# A nanobody against a Chromatiales nucleotidyltransferase domain protein

The site posed a problem of mixed chemistry. Leucines and a tryptophan offered greasy surface along a helix, while aspartates lay close by. A binder had to cover the nonpolar side chains without stranding those charges away from water.

The target was a nucleotidyltransferase domain-containing protein from Chromatiales: MKANRCAPPDLAALAAAVRPLAGRYAWRLVVLFGSVARDGRGRDLDLAVLPRVEPDLLEQGRWWSDLDALVPGIALDLLVLGPATSPLTRFEVMREGRCLFEDTVGLFDREQDRAFFLYADTQWIRDRMRELGHGRGQD

The starting nanobody was: QVQLVESGGGLVQPGGRLRLSCAASGFPNPIHLMQWYRQSPGTERELVAAISGDNGGTDYGDSVKGRFTISRDNAKTTVYLEMNSLKPEDTATYYCSAFSSSGAYWGRGTQVTVSS

Structure prediction before any mutation:
């Protein structure tokens, strides 16, 4: 069981705090997901980062350390999005996630659409083998 | 309570070897990433080695690649740094750090001195 530390931070304040790090580390997208994004409360703060270049382990440690310092009263859980991230994991992040930073207007919307299509395509094809189709916003 | 305790530092001659240990205890969640970094007075900290708690992959800083090896025990509670072909430039306080969903933690450090 994860220990509760304190109430989650204000989203506007978190987005402002994240922006300098996103510039420093060339992050394309930062998404708050999990229970804090969905319900406004939770045991930990779940952040997903889509980087411009996939980091090695040393760089991941720098990111983790700097993000954790922004939120000293709550446990941070960092997910680095990349080619190996499963469609399910992407869907979970994007479904109810809140965009804290995007380097290009509309990037979050496009990544939400892509995550939905990848997830729905797999599920819909298996469940409806005799029909072709998929929808947006089914979640 | 979460603790990281480094040990194994000491005085060694150039070309020598040392093995550092970092014992992790009290973590309520799996550790995702463990690292070693080092710092000498008047310098910025340098990340030297990292190991993934998830898949055991490793990465090294350029200044130590080929000379240092990071590893962990089967219980994943202790991380080691095997240091070979030590140089005076490796003299520093070595710290381990651990990152988990319960936060980031640092040890108190262990001194390594490479001197003839």
């Amino acid at each position: 069981m994860k220990a509760n530390r304190c109430a989650p931070p204000d989203l506007a304040a978190l987005a402002a705090a994240v922006r300098p790090l996103a510039g420093r580390y060339a992050w394309r997208l930062v998404v708050l997901f999990g229970s804090v994004a969905r319900d406004g409360r939770g045991r930990d703060l779940d952040l997903a980062v889509l980087p411009r270049v996939e980091p090695d382990l040393l760089e991941q440690g720098r990111w983790w350390s700097d993000l954790d310092a922004l939120v000293p009263g709550i446990a941070l859980d960092l997910l680095v999005l990349g080619p190996a991230t499963s469609p399910l994991t992407r869907f979970e992040v994007m479904r109810e996630g809140r965009c804290l930073f995007e380097d290009t207007v509309g990037l979050f919307d496009r990544e939400q659409d892509r995550a939905f299509f990848l997830y729905a395509d797999t599920q819909w094809i298996r469940d409806r083998m005799r029909e072709l189709g998929h929808g947006r916003g089914q979640d | 309570q979460v603790q990281l305790v480094e040990s194994g530092g000491g005085l060694v001659q150039p070309g020598g070897r040392l093995r550092l240990s970092c014992a992790a205890s009290g973590f309520p969640n799996p550790i995702h990433l463990m690292q070693w970094y080092r710092q000498s007075p008047g310098t910025e900290r340098e990340l030297v080695a990292a190991i993934s708690g998830d898949n055991g992959g490793t990465d090294y800083g350029d200044s130590v690649k080929g000379r240092f090896t990071i590893s962990r025990d089967n219980a994943k509670t202790t991380v080691y740094l095997e240091m070979n072909s030590l140089k005076p430039e490796d003299t520093a306080t070595y710290y381990c750090s651990a990152f988990s969903s319960s936060g980031a933690y640092w040890g108190r450090g262990t001194q390594v001195t490479v001197s003839s």

Numbering runs sequentially along each chain, without an antibody scheme. Every structure and every effect on binding came from computational prediction, not measurement. All substitutions were in the binder, and each design was built on the best so far, the baseline.

## The helix face around target L57

Carrying H32W/D59E/S100F, the binder formed a far weaker predicted interaction than the starting nanobody. Binder H32 had rested on target W64, S100 had grazed target W64 and L76, and D59 had lain against target D56 and L57, hydrogen bonding to the L57 backbone. All three side chains grew, so crowding was plausible, but no reliable pose emerged to show it.

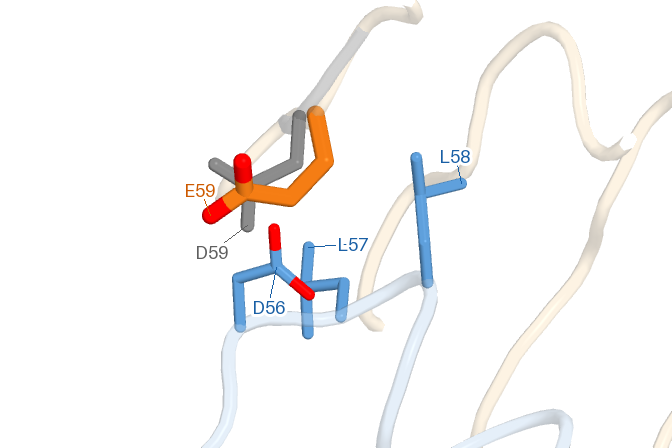
D59E, laid onto the earlier pose near target D56, L57 and L58, with the old side chain gray, the new one orange and target residues blue. Throughout, dashed lines are the polar contacts of just the one model drawn; the text goes by what most predictions agree on, which may be fewer bonds.

Incorporating Q35H/T58V/D59Y sharply reduced predicted affinity. Binder Q35 in CDR1 had hydrogen bonded to the backbone of target L57 and L58, while T58 in CDR2 only brushed target L57. Tyrosine at 59 removed a negative charge near target D56, but also replaced a hydrogen-bonding partner with a bulky ring. The complex could not be placed confidently, leaving the cause open.

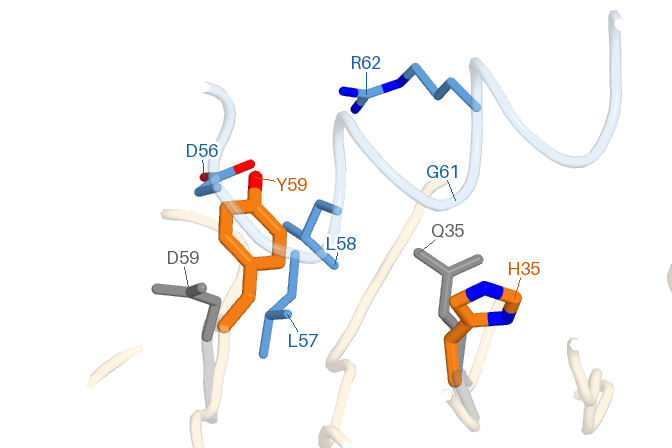
D59Y and Q35H, laid onto the earlier pose near target D56, L57, L58, G61 and R62.

## CDR3 and target W64

As for F99A/S100G/A104L, the binder ended up binding better in the prediction, and this became the baseline. Binder F99 had covered target G61, W64 and S65, whereas alanine kept only W64. G100 lightly touched target W64, L76 and now D77. Binder A104 had met only target D68, but leucine also reached W64, offering nonpolar surface to the indole ring. Binder Q35 lost its backbone hydrogen bonds, so the gain came despite that loss. This design alone could not divide the credit.

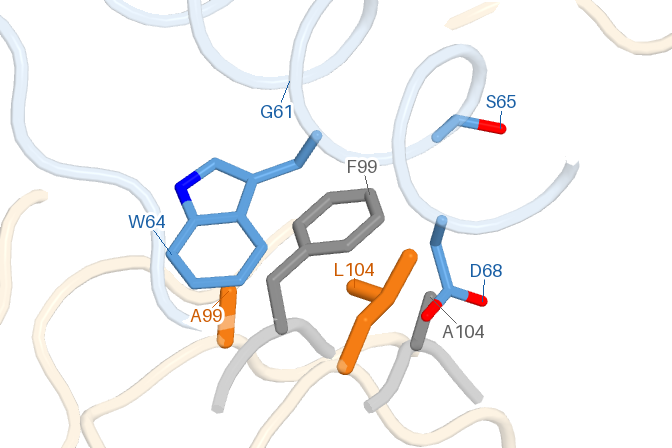
A104L and F99A beside target G61, W64, S65 and D68.

## CDR2 and the middle of CDR3

The bottom line on S52D was much poorer predicted binding. Binder S52 had sat against target L57, and the variant had no dependable pose. A carboxylate pressed against leucine would give up water and receive nothing in return, which probably explained the drop.

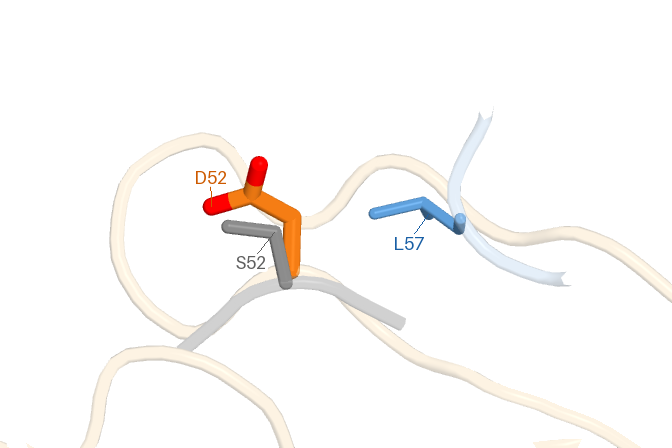
S52D beside target L57.

Regarding the target, the G57D/G100S/S102T variant was a far worse predicted binder than the baseline. Binder G57 had skimmed target L57, G100 lay at the edge of the W64 patch, and S102 skimmed target A75. Losing two glycines may have restricted the loops, though no trustworthy complex was available to check.

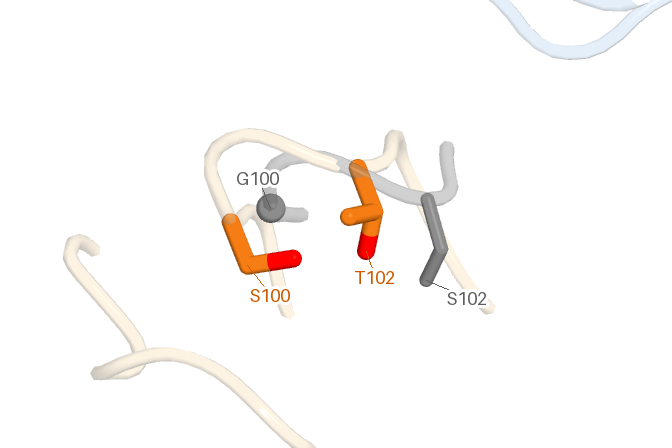
G100S and S102T, with no target residue close enough to be drawn.

Against the baseline, I51L/S102L/L104F greatly lowered predicted affinity. This design did yield a pose. Binder residue 51 still grazed target L57, L102 added a light touch on target L76 to that on A75, and F104 added target S65 to W64 and D68. The contacts did not explain the loss: touching more of the target was not enough.

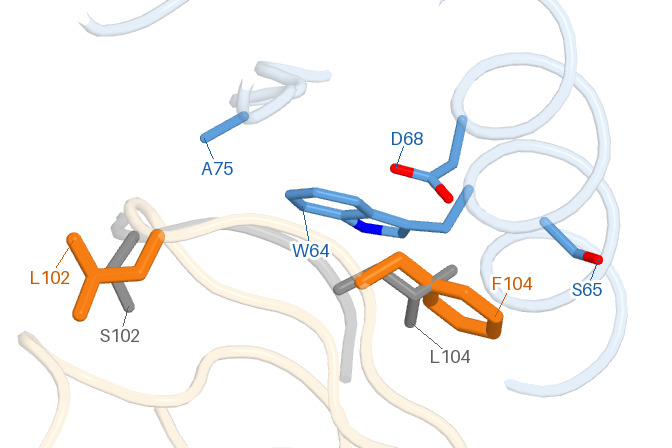
L104F and S102L near target W64, S65, D68 and A75.

Carrying I51T, the binder formed a predicted interaction that roughly matched the baseline. Both side chains only brushed target L57, which suggested that isoleucine's extra nonpolar bulk contributed little to the interface. Binder I51 was retained.

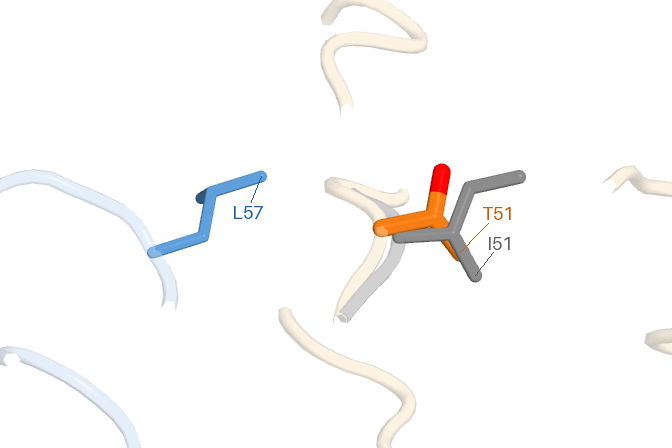
I51T near target L57.

Incorporating G103L steeply reduced predicted affinity. Binder G103 in CDR3 had lain lightly against target W64, A75 and L76, and with leucine the pose became uncertain. Nonpolar neighbours might seem to suit leucine, but the loop probably lacked room for it or needed glycine's backbone freedom.

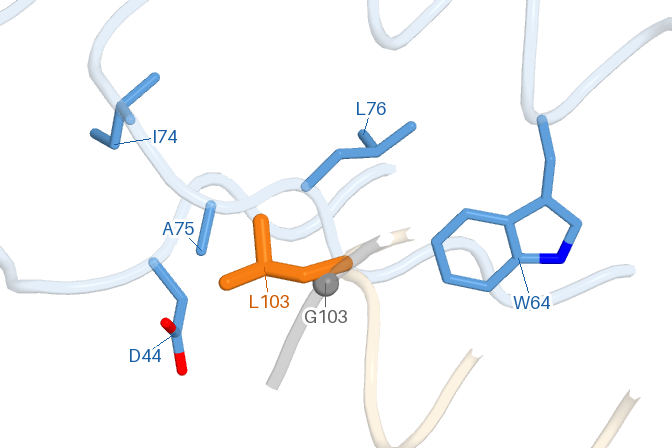
G103L, laid onto the earlier pose among target D44, W64, I74, A75 and L76.

As for I51W/S52N/T58I, the binder ended up with much worse predicted binding. All three CDR2 positions had bordered target L57, with binder S52 making the firmest contact. No convincing complex formed. Together with S52D, this was consistent with position 52 needing a small side chain, although the tryptophan or isoleucine could equally have been responsible.

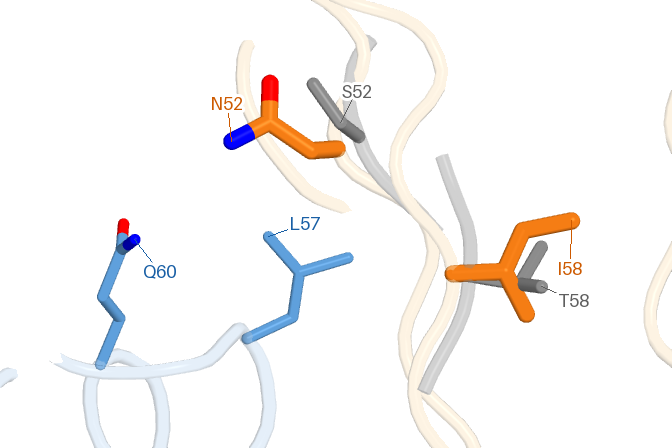
S52N and T58I, laid onto the earlier pose near target L57 and Q60.

The bottom line on N29F/G53M/G57K was far poorer predicted binding, without a settled pose. Binder N29 and G53 had made no steady target contact, and G57 only a marginal one with target L57. Lost contacts therefore explained little, and altered loop shape was one possibility.

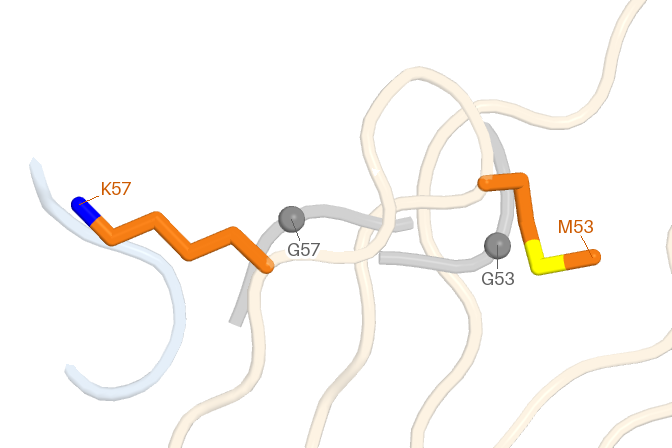
G57K and G53M, with no target residue close enough to be drawn.

## The W64 patch and the D56 edge

Regarding the target, the L104A variant was a much worse predicted binder than the baseline. This reversion isolated one of the earlier CDR3 substitutions. Binder L104 had spanned target W64 and D68, and alanine left no reliable pose. The starting nanobody had managed with A104, but it also had F99 on target W64. With position 99 small, leucine apparently supplied the needed cover.

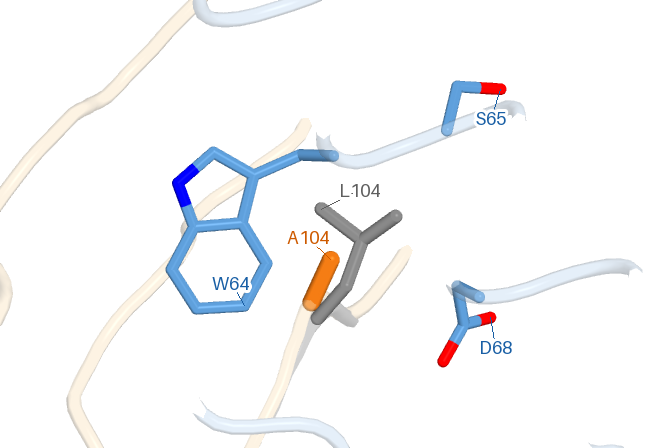
L104A, laid onto the earlier pose near target W64, S65 and D68.

Against the baseline, G100D lowered predicted affinity by a wide margin. Binder G100 had grazed target W64, L76 and D77, and the variant could not be positioned with confidence. Aspartate might have repelled target D77, but the neutral replacements for this glycine had not been tested alone, so charge could not be separated from size or flexibility.

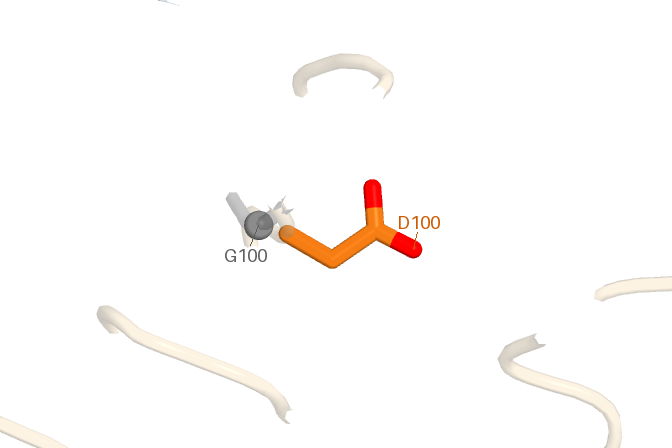
G100D, laid onto the earlier pose, with no target residue close enough to be drawn.

Carrying G57V/D59Y/G103I, the binder formed a far weaker predicted interaction than the baseline, with no credible pose. It had replaced binder D59, which hydrogen bonded to target L57, and put branched side chains on glycines beside target L57 and W64. The result agreed with G103L but isolated nothing.

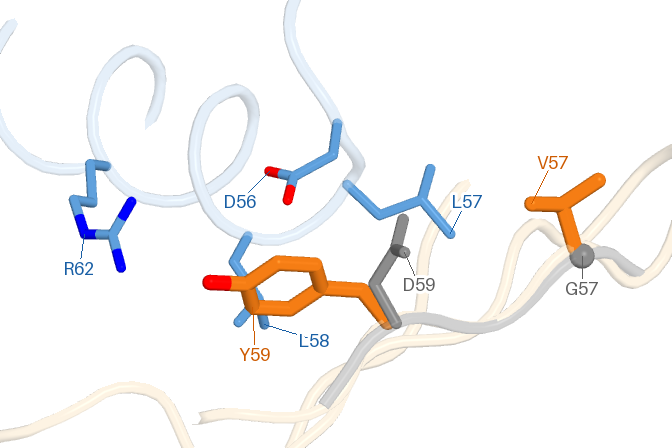
D59Y and G57V, laid onto the earlier pose near target D56, L57, L58 and R62.

Incorporating Q35N/D59N/A99L heavily reduced predicted affinity. Binder Q35 by then only brushed target L57 and G61, and A99 sat on target W64. Asparagine at 59 kept aspartate's shape while removing the like charge near target D56, yet the pose was unresolved. Any benefit could have been masked, for example by L99 competing with binder L104 for space.

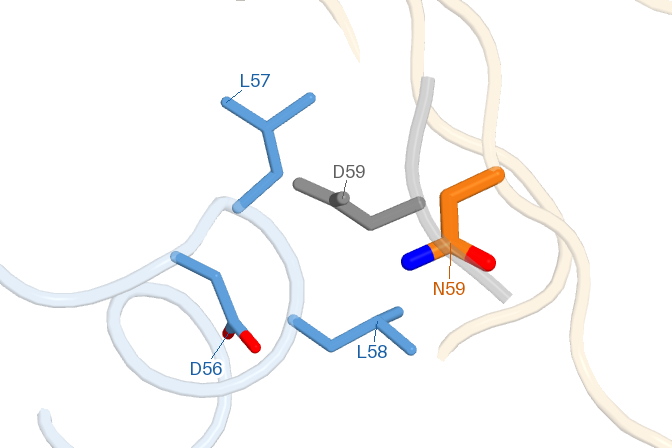
D59N near target D56, L57 and L58.

## Target D77 and the flanks of the helix

As for H32K, the binder ended up with better predicted binding, and the substitution joined the baseline. Binder H32 in CDR1, originally on target W64, had no steady contact after the CDR3 changes. Lysine formed a salt bridge with target D77, on a strand. Its long, positively charged side chain suited that carboxylate, and the new pairing most likely explained the gain.

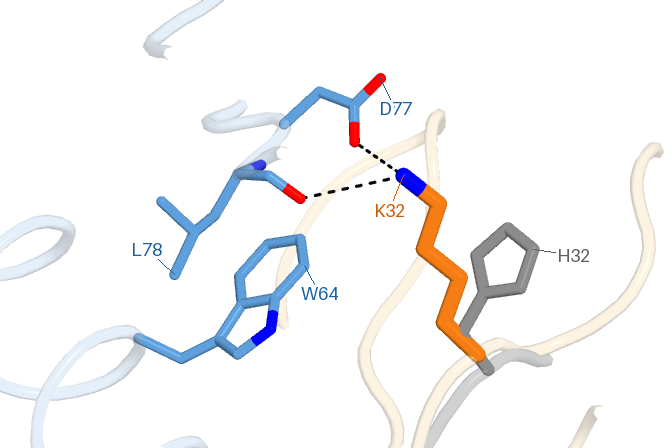
H32K near target W64, D77 and L78.

The bottom line on L104T was much poorer predicted binding. The packing of binder L104 on target W64 and D68 gave way to an uncertain pose. Like alanine, the shorter and more polar threonine probably could not cover the tryptophan.

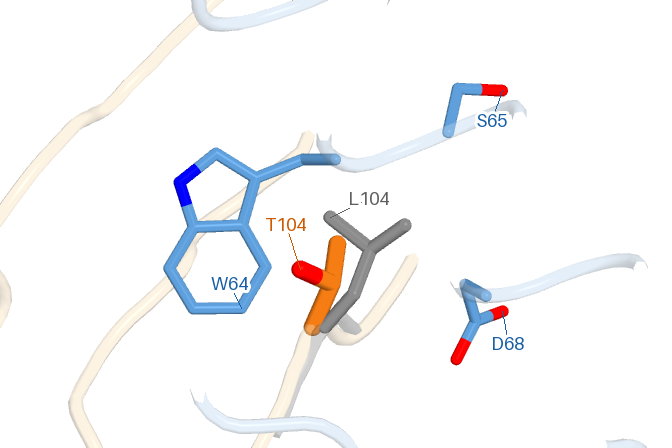
L104T, laid onto the earlier pose near target W64, S65 and D68.

Regarding the target, the A50I variant was a worse predicted binder than the baseline. Binder A50 in CDR2 had touched target L57. Isoleucine added target L58, and framework Y37 gained contact with target S65. However, binder L33 lost target L57, and D59 lost both its packing on target D56 and its hydrogen bond to the L57 backbone. The extra bulk seemed to push its neighbours away, and alanine stayed.

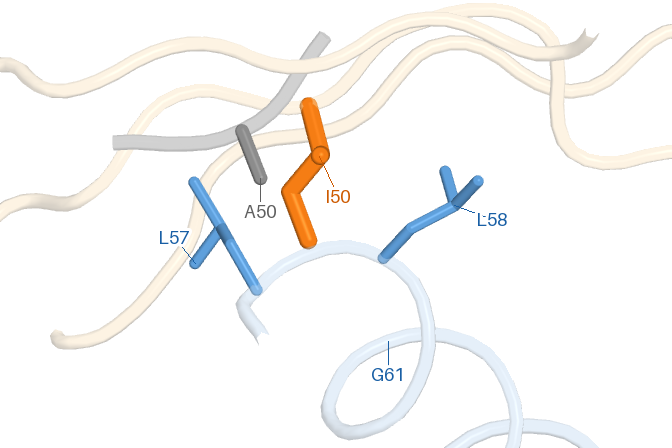
A50I beside target L57, L58 and G61.

## The whole interface

The best design carried H32K/F99A/S100G/A104L: QVQLVESGGGLVQPGGRLRLSCAASGFPNPIKLMQWYRQSPGTERELVAAISGDNGGTDYGDSVKGRFTISRDNAKTTVYLEMNSLKPEDTATYYCSAAGSSGLYWGRGTQVTVSS

It was predicted to bind far better than the starting nanobody, although confidence in its modelled interface was only moderate.

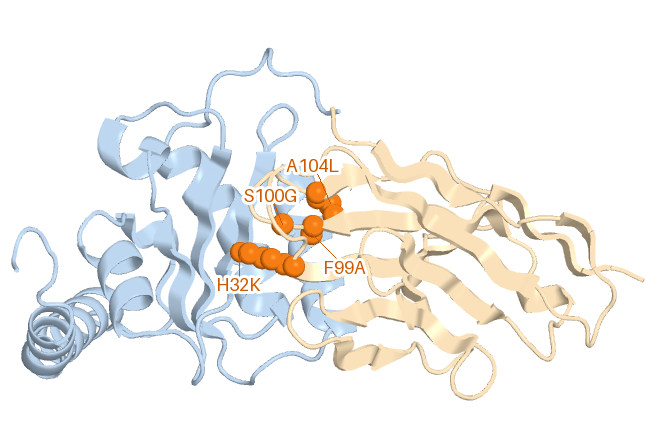
The whole final complex, with the target pale blue, the binder pale orange and side chains that differ from the start as orange spheres.

The predictions favored a close fit around two nonpolar target residues. Target L57 was enclosed by binder L33, the small A50 and S52, and D59, which hydrogen bonded to its backbone. D59 persisted despite nearby target D56, though it was never changed alone. Target W64 was covered by leucine at binder 104, with alanine at 99 and glycines at 100 and 103. Around these, a lysine at binder 32 paired with target D77, framework L47 rested on target L58 and G61, and Y37 hydrogen bonded to the G61 backbone.

The predictions argued against extra bulk at binder 50 or 103, aspartate at 52 or 100, and shorter side chains at 104, while position 51 tolerated threonine. They favored filling the space at target W64 and answering the charge of D77, without crowding the contacts around L57.